Interviewer: The target is an HTH marR-type domain-containing protein from Asticcacaulis: MHDPVEIAARFQNIATRLLRQARVLDEGSSITSAQYSTLSTLFSHPGLPLTELAAFEMVSHPTMSRTVSALIKQGLIVSAKDSQDRRAVRLSLSEAGKVAYQQVYAKRLAIIGAVLKRLKPETVADLLDNFEQLMGKPDS

The starting minibinder is: SRRPLTLKQVFSYAALIALYALATGRFRRAERYADALYDRFRENADPEDVRIFREALESLKREFRAR

A model of the two together, with the target as the first chain:
Amino acid sequence: MHDPVEIAARFQNIATRLLRQARVLDEGSSITSAQYSTLSTLFSHPGLPLTELAAFEMVSHPTMSRTVSALIKQGLIVSAKDSQDRRAVRLSLSEAGKVAYQQVYAKRLAIIGAVLKRLKPETVADLLDNFEQLMGKPDS
Amino acid sequence: SRRPLTLKQVFSYAALIALYALATGRFRRAERYADALYDRFRENADPEDVRIFREALESLKREFRAR
Repeated sequence: MHDPVEIAARFQNIATRLLRQARVLDEGSSITSAQYSTLSTLFSHPGLPLTELAAFEMVSHPTMSRTVSALIKQGLIVSAKDSQDRRAVRLSLSEAGKVAYQQVYAKRLAIIGAVLKRLKPETVADLLDNFEQLMGKPDS
Repeated sequence: SRRPLTLKQVFSYAALIALYALATGRFRRAERYADALYDRFRENADPEDVRIFREALESLKREFRAR
């Protein structure tokens, strides 16, 4: 019989450590978490219009516009007009944007990898398979 | 189709949602996954287990919102 209080305490300890590590990474980063999320989305879905990007990021259009403008100013995102609809601007990562995204991703993956290596590989595979069946694949 | 979830399973899935958020930076989407997980768990779970999980999940969601 599982002790629910013990399970919750173990979860809190793990979650607290992960979030503390993530906070340390954010403090040392030249981009914010919102900016990283935007770069991550455009890495996976190059060429998104601003409206679709805002919907994906679950933010208002003005908020997304400000984030995108800042990233363009930093040289991390490029915009191009859609040849079929001149009001549509398509967004993608610049080469500098890909590098910036991949550097943060590598650091976050190292944290995630350190956590996952404490688990048996078959346990990790089973959890991922079950999670995808339950919730769908994370970016699909 | 709906399946009963155990307390251990939902904490494991909550941990995966946290890892997803860390990997992608998509903290708002991670919050939506957490809400969906809670809704599925509370359908068929013991009320005390639901309370324990809800408290832990709300703590995690506060960390998502802080980002």

Where do they meet?

Designer: All structures and outcomes here are computed, not measured. The binder's first helix lies against hydrophobic target residues, including Phe11, Leu18, Ile112 and Phe131. Its second reaches target Met58 and Met135, and its third runs past target Phe11 and Leu19.

Interviewer: The first trial changes binder lysine 8 to arginine, phenylalanine 11 to tyrosine, leucine 19 to glutamine and arginine 28 to glutamine. What happens?

Designer: It ranks below the start, with no reliable pose. Binder Leu19 originally touches target Leu18, Ile112 and Leu116, a greasy patch that may disfavor polar glutamine.

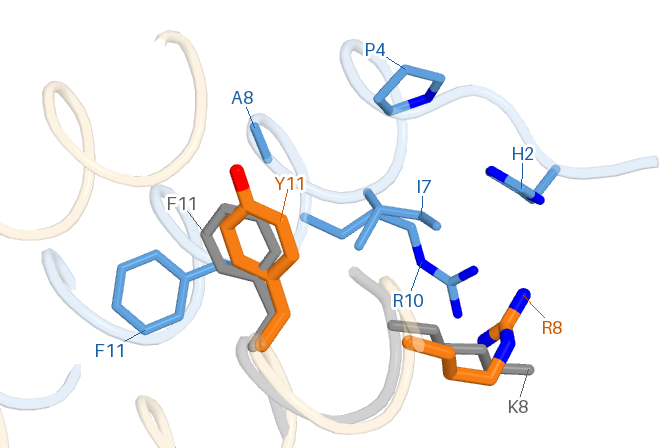
Phenylalanine 11 to tyrosine and lysine 8 to arginine near target Ile7 and Phe11, with old side chains gray, new orange and target residues blue. These views use one predicted model apiece and draw its polar contacts as dashes; the discussion ignores those that don't recur across predictions.

Interviewer: Tyrosine 33 to arginine, arginine 40 to glutamine and alanine 56 to tyrosine?

Designer: Predicted affinity holds about level, so the start stays. Binder position 33 trades target Met135 for Gly136 and Pro138, position 56 trades target Phe11 for Gln12, and position 40 loses a hydrogen bond. Gains and losses may cancel.

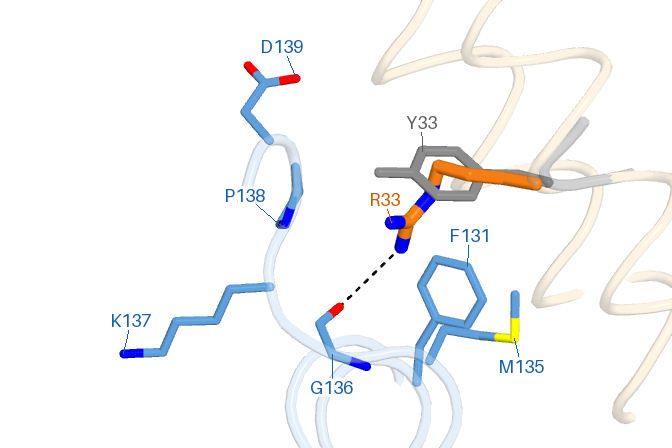
Tyrosine 33 to arginine near target Met135 and Pro138.

Interviewer: Leucine 7 to tryptophan, leucine 19 to isoleucine, leucine 22 to serine and arginine 32 to isoleucine?

Designer: This underperforms in silico, and its placement is uncertain. Small, polar serine probably cannot replace binder Leu22 against target Ala22 and Ile112, though any substitution could contribute.

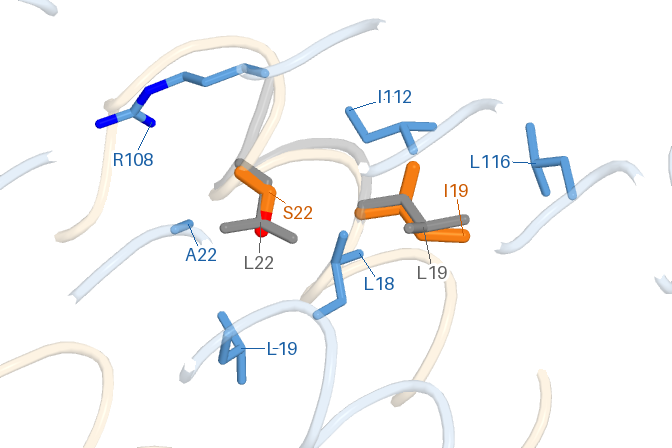
Leucine 22 to serine and leucine 19 to isoleucine near target Ile112.

Interviewer: Leucine 19 to phenylalanine, with glutamate 55 to alanine?

Designer: The ranking hardly moves, and neither is kept. The ring retains leucine's partners and adds target Val115, suggesting spare room. Binder position 55 makes no lasting contact either way.

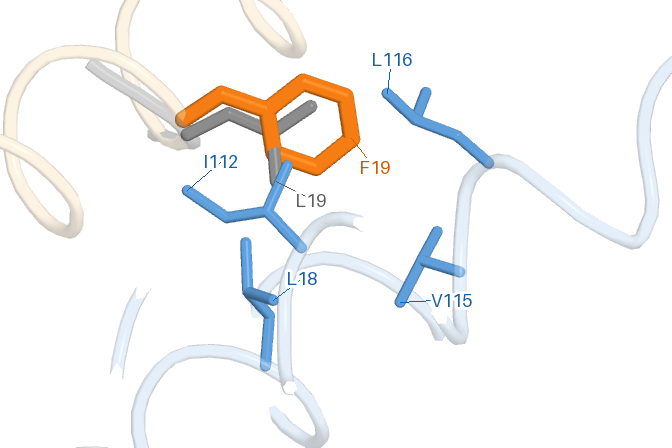
Leucine 19 to phenylalanine near target Leu18 and Val115.

Interviewer: Arginine 3 to histidine, isoleucine 17 to tyrosine and tyrosine 33 to asparagine?

Designer: It roughly ties with the start, which remains the incumbent. Binder position 17 still meets target Phe131, while position 33 lets go of target Met135, apparently at little cost.

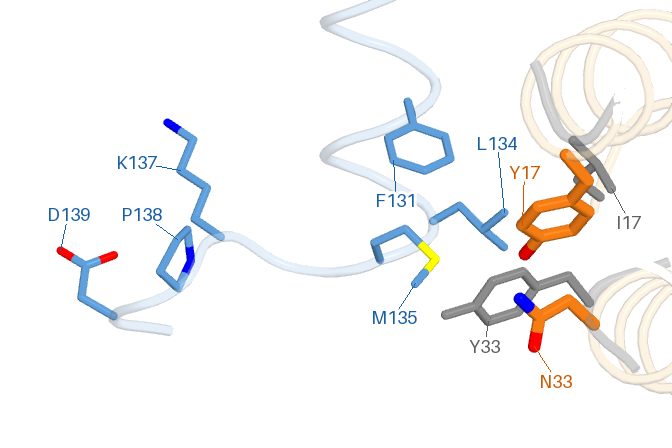
Isoleucine 17 to tyrosine and tyrosine 33 to asparagine near target Phe131 and Met135.

Interviewer: Arginine 3 to lysine, leucine 16 to tyrosine and alanine 56 to isoleucine?

Designer: Predicted affinity falls. Bulkier side chains may crowd target Leu127 and Phe131 beside binder Leu16, or target Phe11 beside binder Ala56, but no dependable pose confirms this.

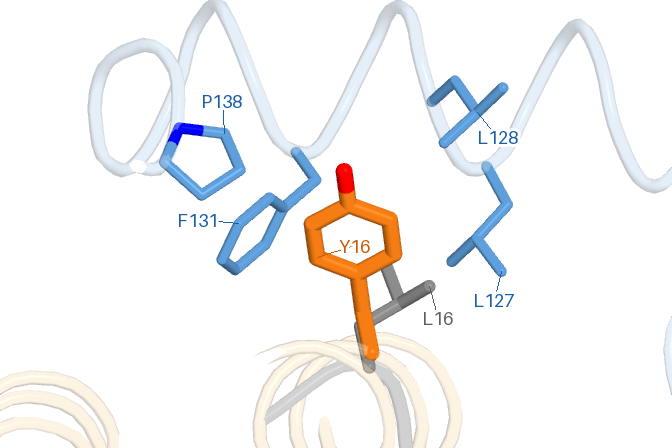
Leucine 16 to tyrosine near target Leu127 and Phe131.

Interviewer: Arginine 3 to glutamate, leucine 16 to lysine, phenylalanine 27 to tyrosine and arginine 28 to tryptophan?

Designer: It scores below the incumbent, without a settled pose. Lysine may bury a charge in that same patch, and tryptophan may disturb packing against target Met58 and Val59.

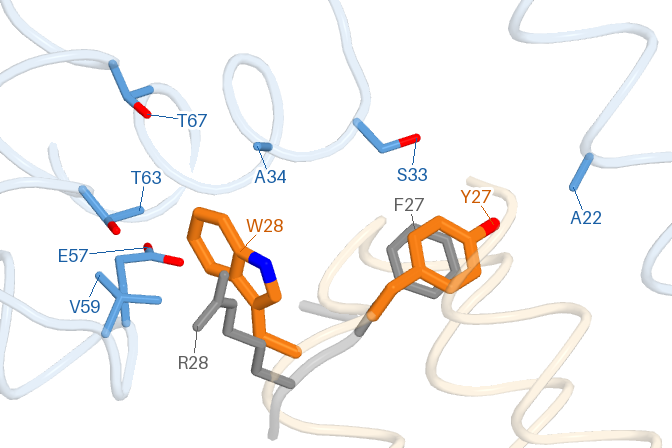
Arginine 28 to tryptophan and phenylalanine 27 to tyrosine near target Val59 and Ser33.

Interviewer: Leucine 16 to lysine, leucine 22 to phenylalanine and threonine 24 to isoleucine?

Designer: It ranks far lower and cannot be placed reliably. Besides lysine's charge, a rigid ring may fit poorly against target Ala22 and Ile112.

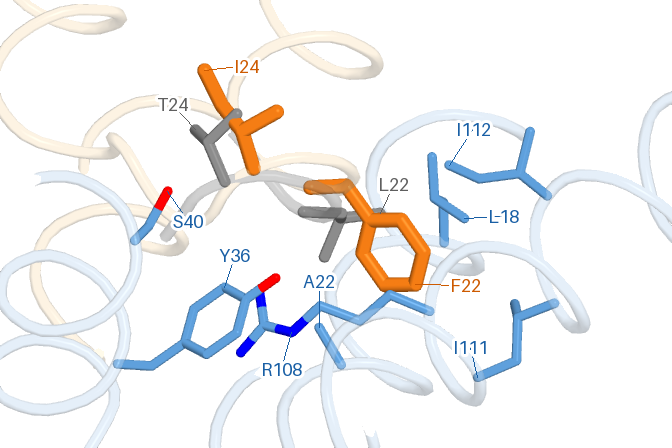
Leucine 22 to phenylalanine and threonine 24 to isoleucine near target Ile112 and Tyr36.

Interviewer: Leucine 22 to glycine and arginine 29 to lysine?

Designer: The pair underperforms in silico, leaving the pose uncertain. Glycine removes a packing side chain and can loosen helices, while lysine may lose arginine's hydrogen bond to the target Phe56 backbone.

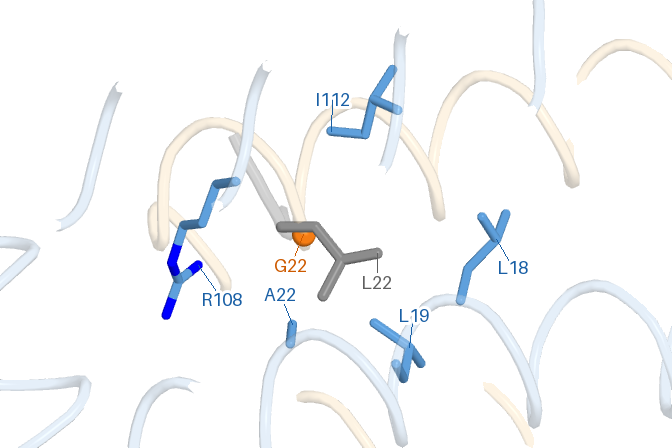
Leucine 22 to glycine near target Ala22 and Ile112.

Interviewer: Phenylalanine 11 to leucine and arginine 26 to histidine?

Designer: The modelled interface improves greatly, making this the incumbent. In the binder's loop, His26 gives up arginine's salt bridge to target Asp139 and hydrogen bonds to Ser40. It bonds to target Ser37 and Thr41 and nestles against both, plus Ser40 and Phe56. A compact polar ring may suit this hydroxyl-rich spot. Binder Leu11 keeps only target Ala8 of phenylalanine's partners, and the two effects cannot be separated.

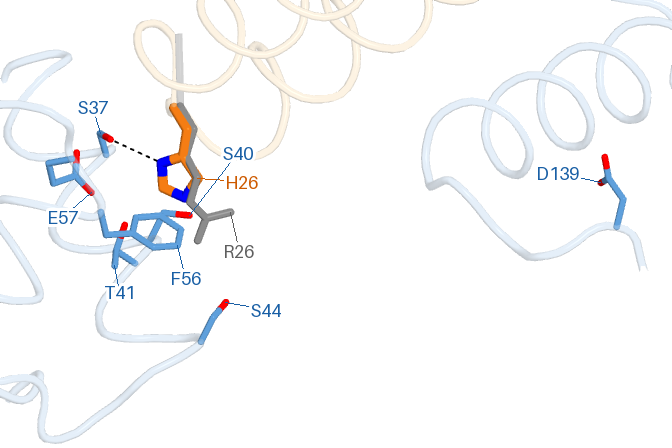
Arginine 26 to histidine near target Ser37, Thr41 and Phe56.

Interviewer: Leucine 16 to alanine, alanine 66 to arginine and arginine 67 to glutamine?

Designer: Predicted affinity rises, and all three carry forward. Binder Ala16 still touches target Phe131, so bulk seems unnecessary there. Binder Gln67 loses a salt bridge to target Asp26, but gains a backbone hydrogen bond to Ser33 and may relieve repulsion from Arg23. Binder Arg66, however, brings like charge near target Arg20.

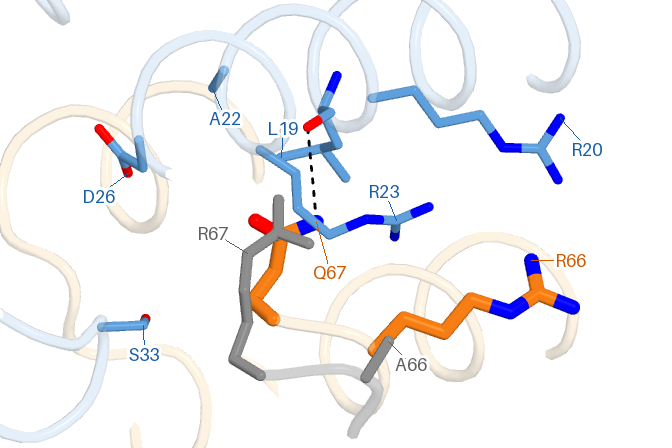
Arginine 67 to glutamine and alanine 66 to arginine near target Arg20 and Arg23.

Interviewer: Arginine 3 to lysine, alanine 18 to valine, tyrosine 20 to tryptophan and leucine 22 to isoleucine?

Designer: This ranks higher and becomes the incumbent. Binder Val18 and Ile22 both gain packing against target Leu19, with isoleucine keeping leucine's contacts. That may outweigh binder position 20 losing target Phe131 and Met135 in this model.

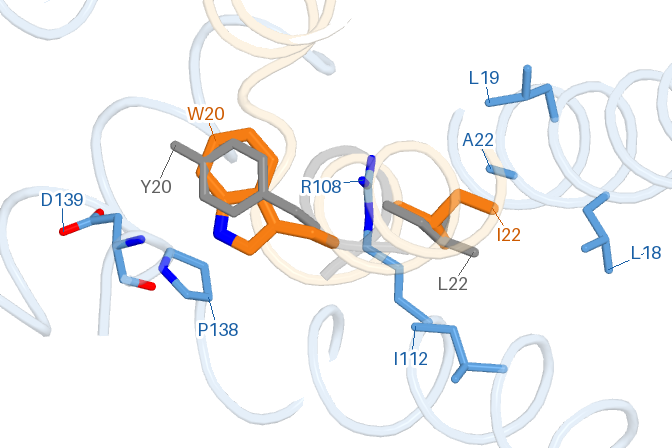
Leucine 22 to isoleucine and tyrosine 20 to tryptophan near target Leu19 and Pro138.

Interviewer: Leucine 5 to serine, aspartate 49 to leucine and alanine 56 to valine?

Designer: It outperforms the incumbent in silico and replaces it. Two third-helix positions that only grazed the target now engage: Leu49 meets target Pro4, and Val56 meets target Ala8 and Phe11. Broader hydrophobic coverage plausibly helps.

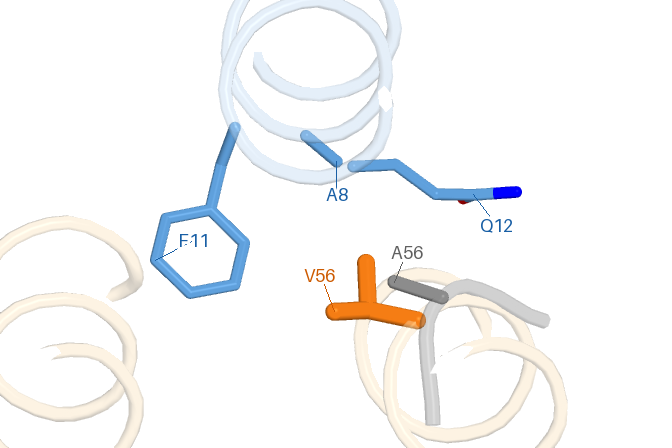
Alanine 56 to valine near target Ala8 and Phe11.

Interviewer: Arginine 28 to tyrosine and arginine 66 to tryptophan?

Designer: The modelled interface deteriorates. Binder Trp66 removes a like-charge pairing and rests against target Arg20 and Arg23, but binder Tyr28 loses target Met58, keeping only Val59. Arginine's flexible chain may span those two better.

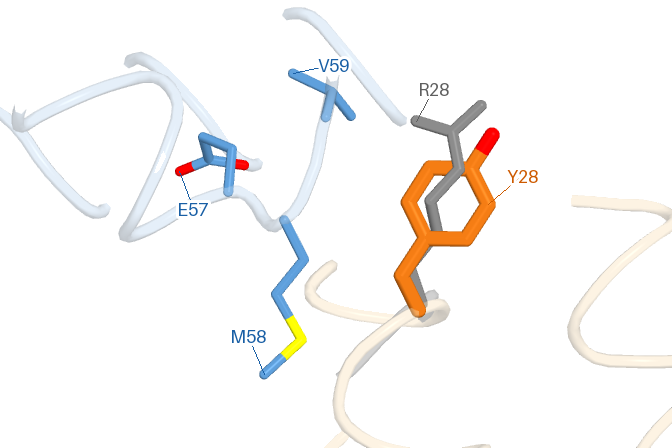
Arginine 28 to tyrosine near target Met58 and Val59.

Interviewer: Leucine 11 to histidine, alanine 23 to tyrosine, isoleucine 52 to valine and serine 59 to valine?

Designer: Predicted affinity falls sharply. Binder His11 puts polarity against target Phe11, Val52 loses target Pro4, and Val59 forfeits a hydrogen bond to target Gln12. Binder Tyr23 adds contacts with target Tyr105, Leu109 and Ile112, yet might crowd them. No single cause is isolated.

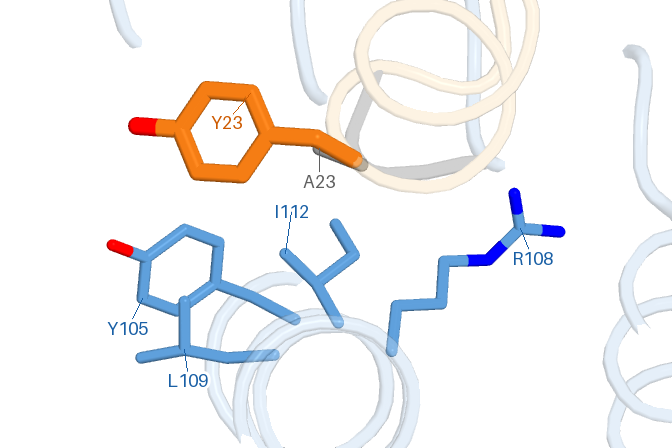
Alanine 23 to tyrosine near target Tyr105 and Leu109.

Interviewer: Alanine 15 to valine, alanine 23 to leucine and leucine 49 to threonine?

Designer: It scores below the incumbent. Binder Val15 gains packing against target Phe11 and Leu127, and binder Leu23 reaches the same patch as tyrosine. Those gains don't explain the drop, though binder Thr49 losing target Pro4 might.

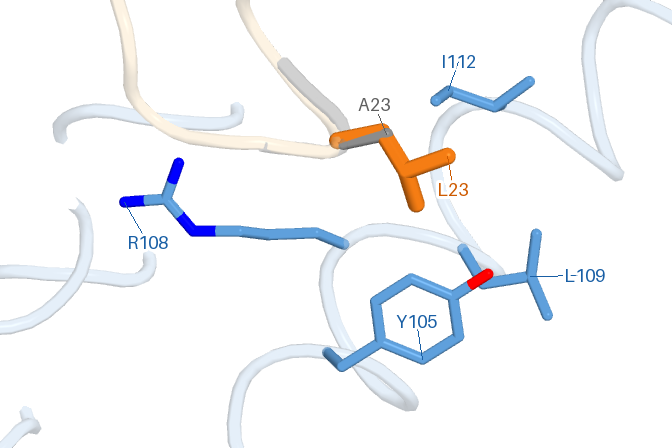
Alanine 23 to leucine near target Tyr105 and Ile112.

Interviewer: Which design ranks highest overall?

Designer: The thirteenth trial's, far above the start and with a confidently predicted interface, in which binder Trp20 does touch target Phe131 and Met135. It also carries Lys3, Ser5, Leu11, Ala16, Val18, Ile22, His26, Leu49, Val56, Arg66 and Gln67.

Its sequence is: SRKPSTLKQVLSYAAAIVLWAIATGHFRRAERYADALYDRFRENADPELVRIFREVLESLKREFRRQ

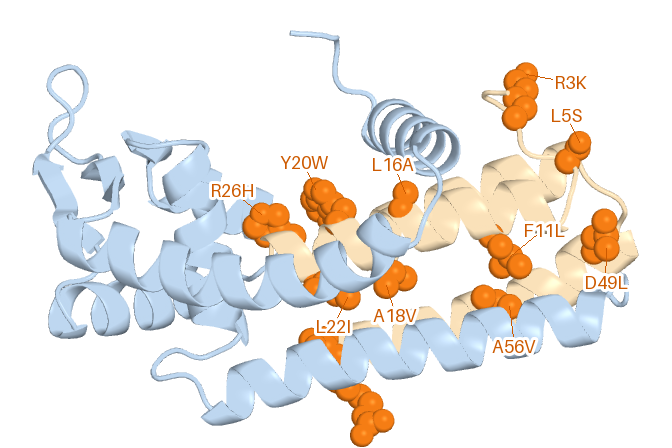
The final complex, with target pale blue, binder pale orange and side chains differing from the start as orange spheres.

Interviewer: What does this target want from a binder?

Designer: The substitutions come in groups, so individual preferences are inferred. On the binder's first helix, the predictions favor hydrophobic side chains: Leu11, small Ala16, Val18, leucine or phenylalanine at 19, and Ile22. They favor His26 in the loop against target Ser37 and Thr41, and binder Arg28 across target Met58 and Val59. Further along the binder, they favor aliphatic Leu49 and Val56, hydrogen-bonding Ser59 and neutral Gln67.

They disfavor designs with tyrosine or histidine at binder position 11, lysine or tyrosine at 16, glutamine or isoleucine at 19, glycine, serine or phenylalanine at 22, bulk at 23, and aromatics or glutamine at 28.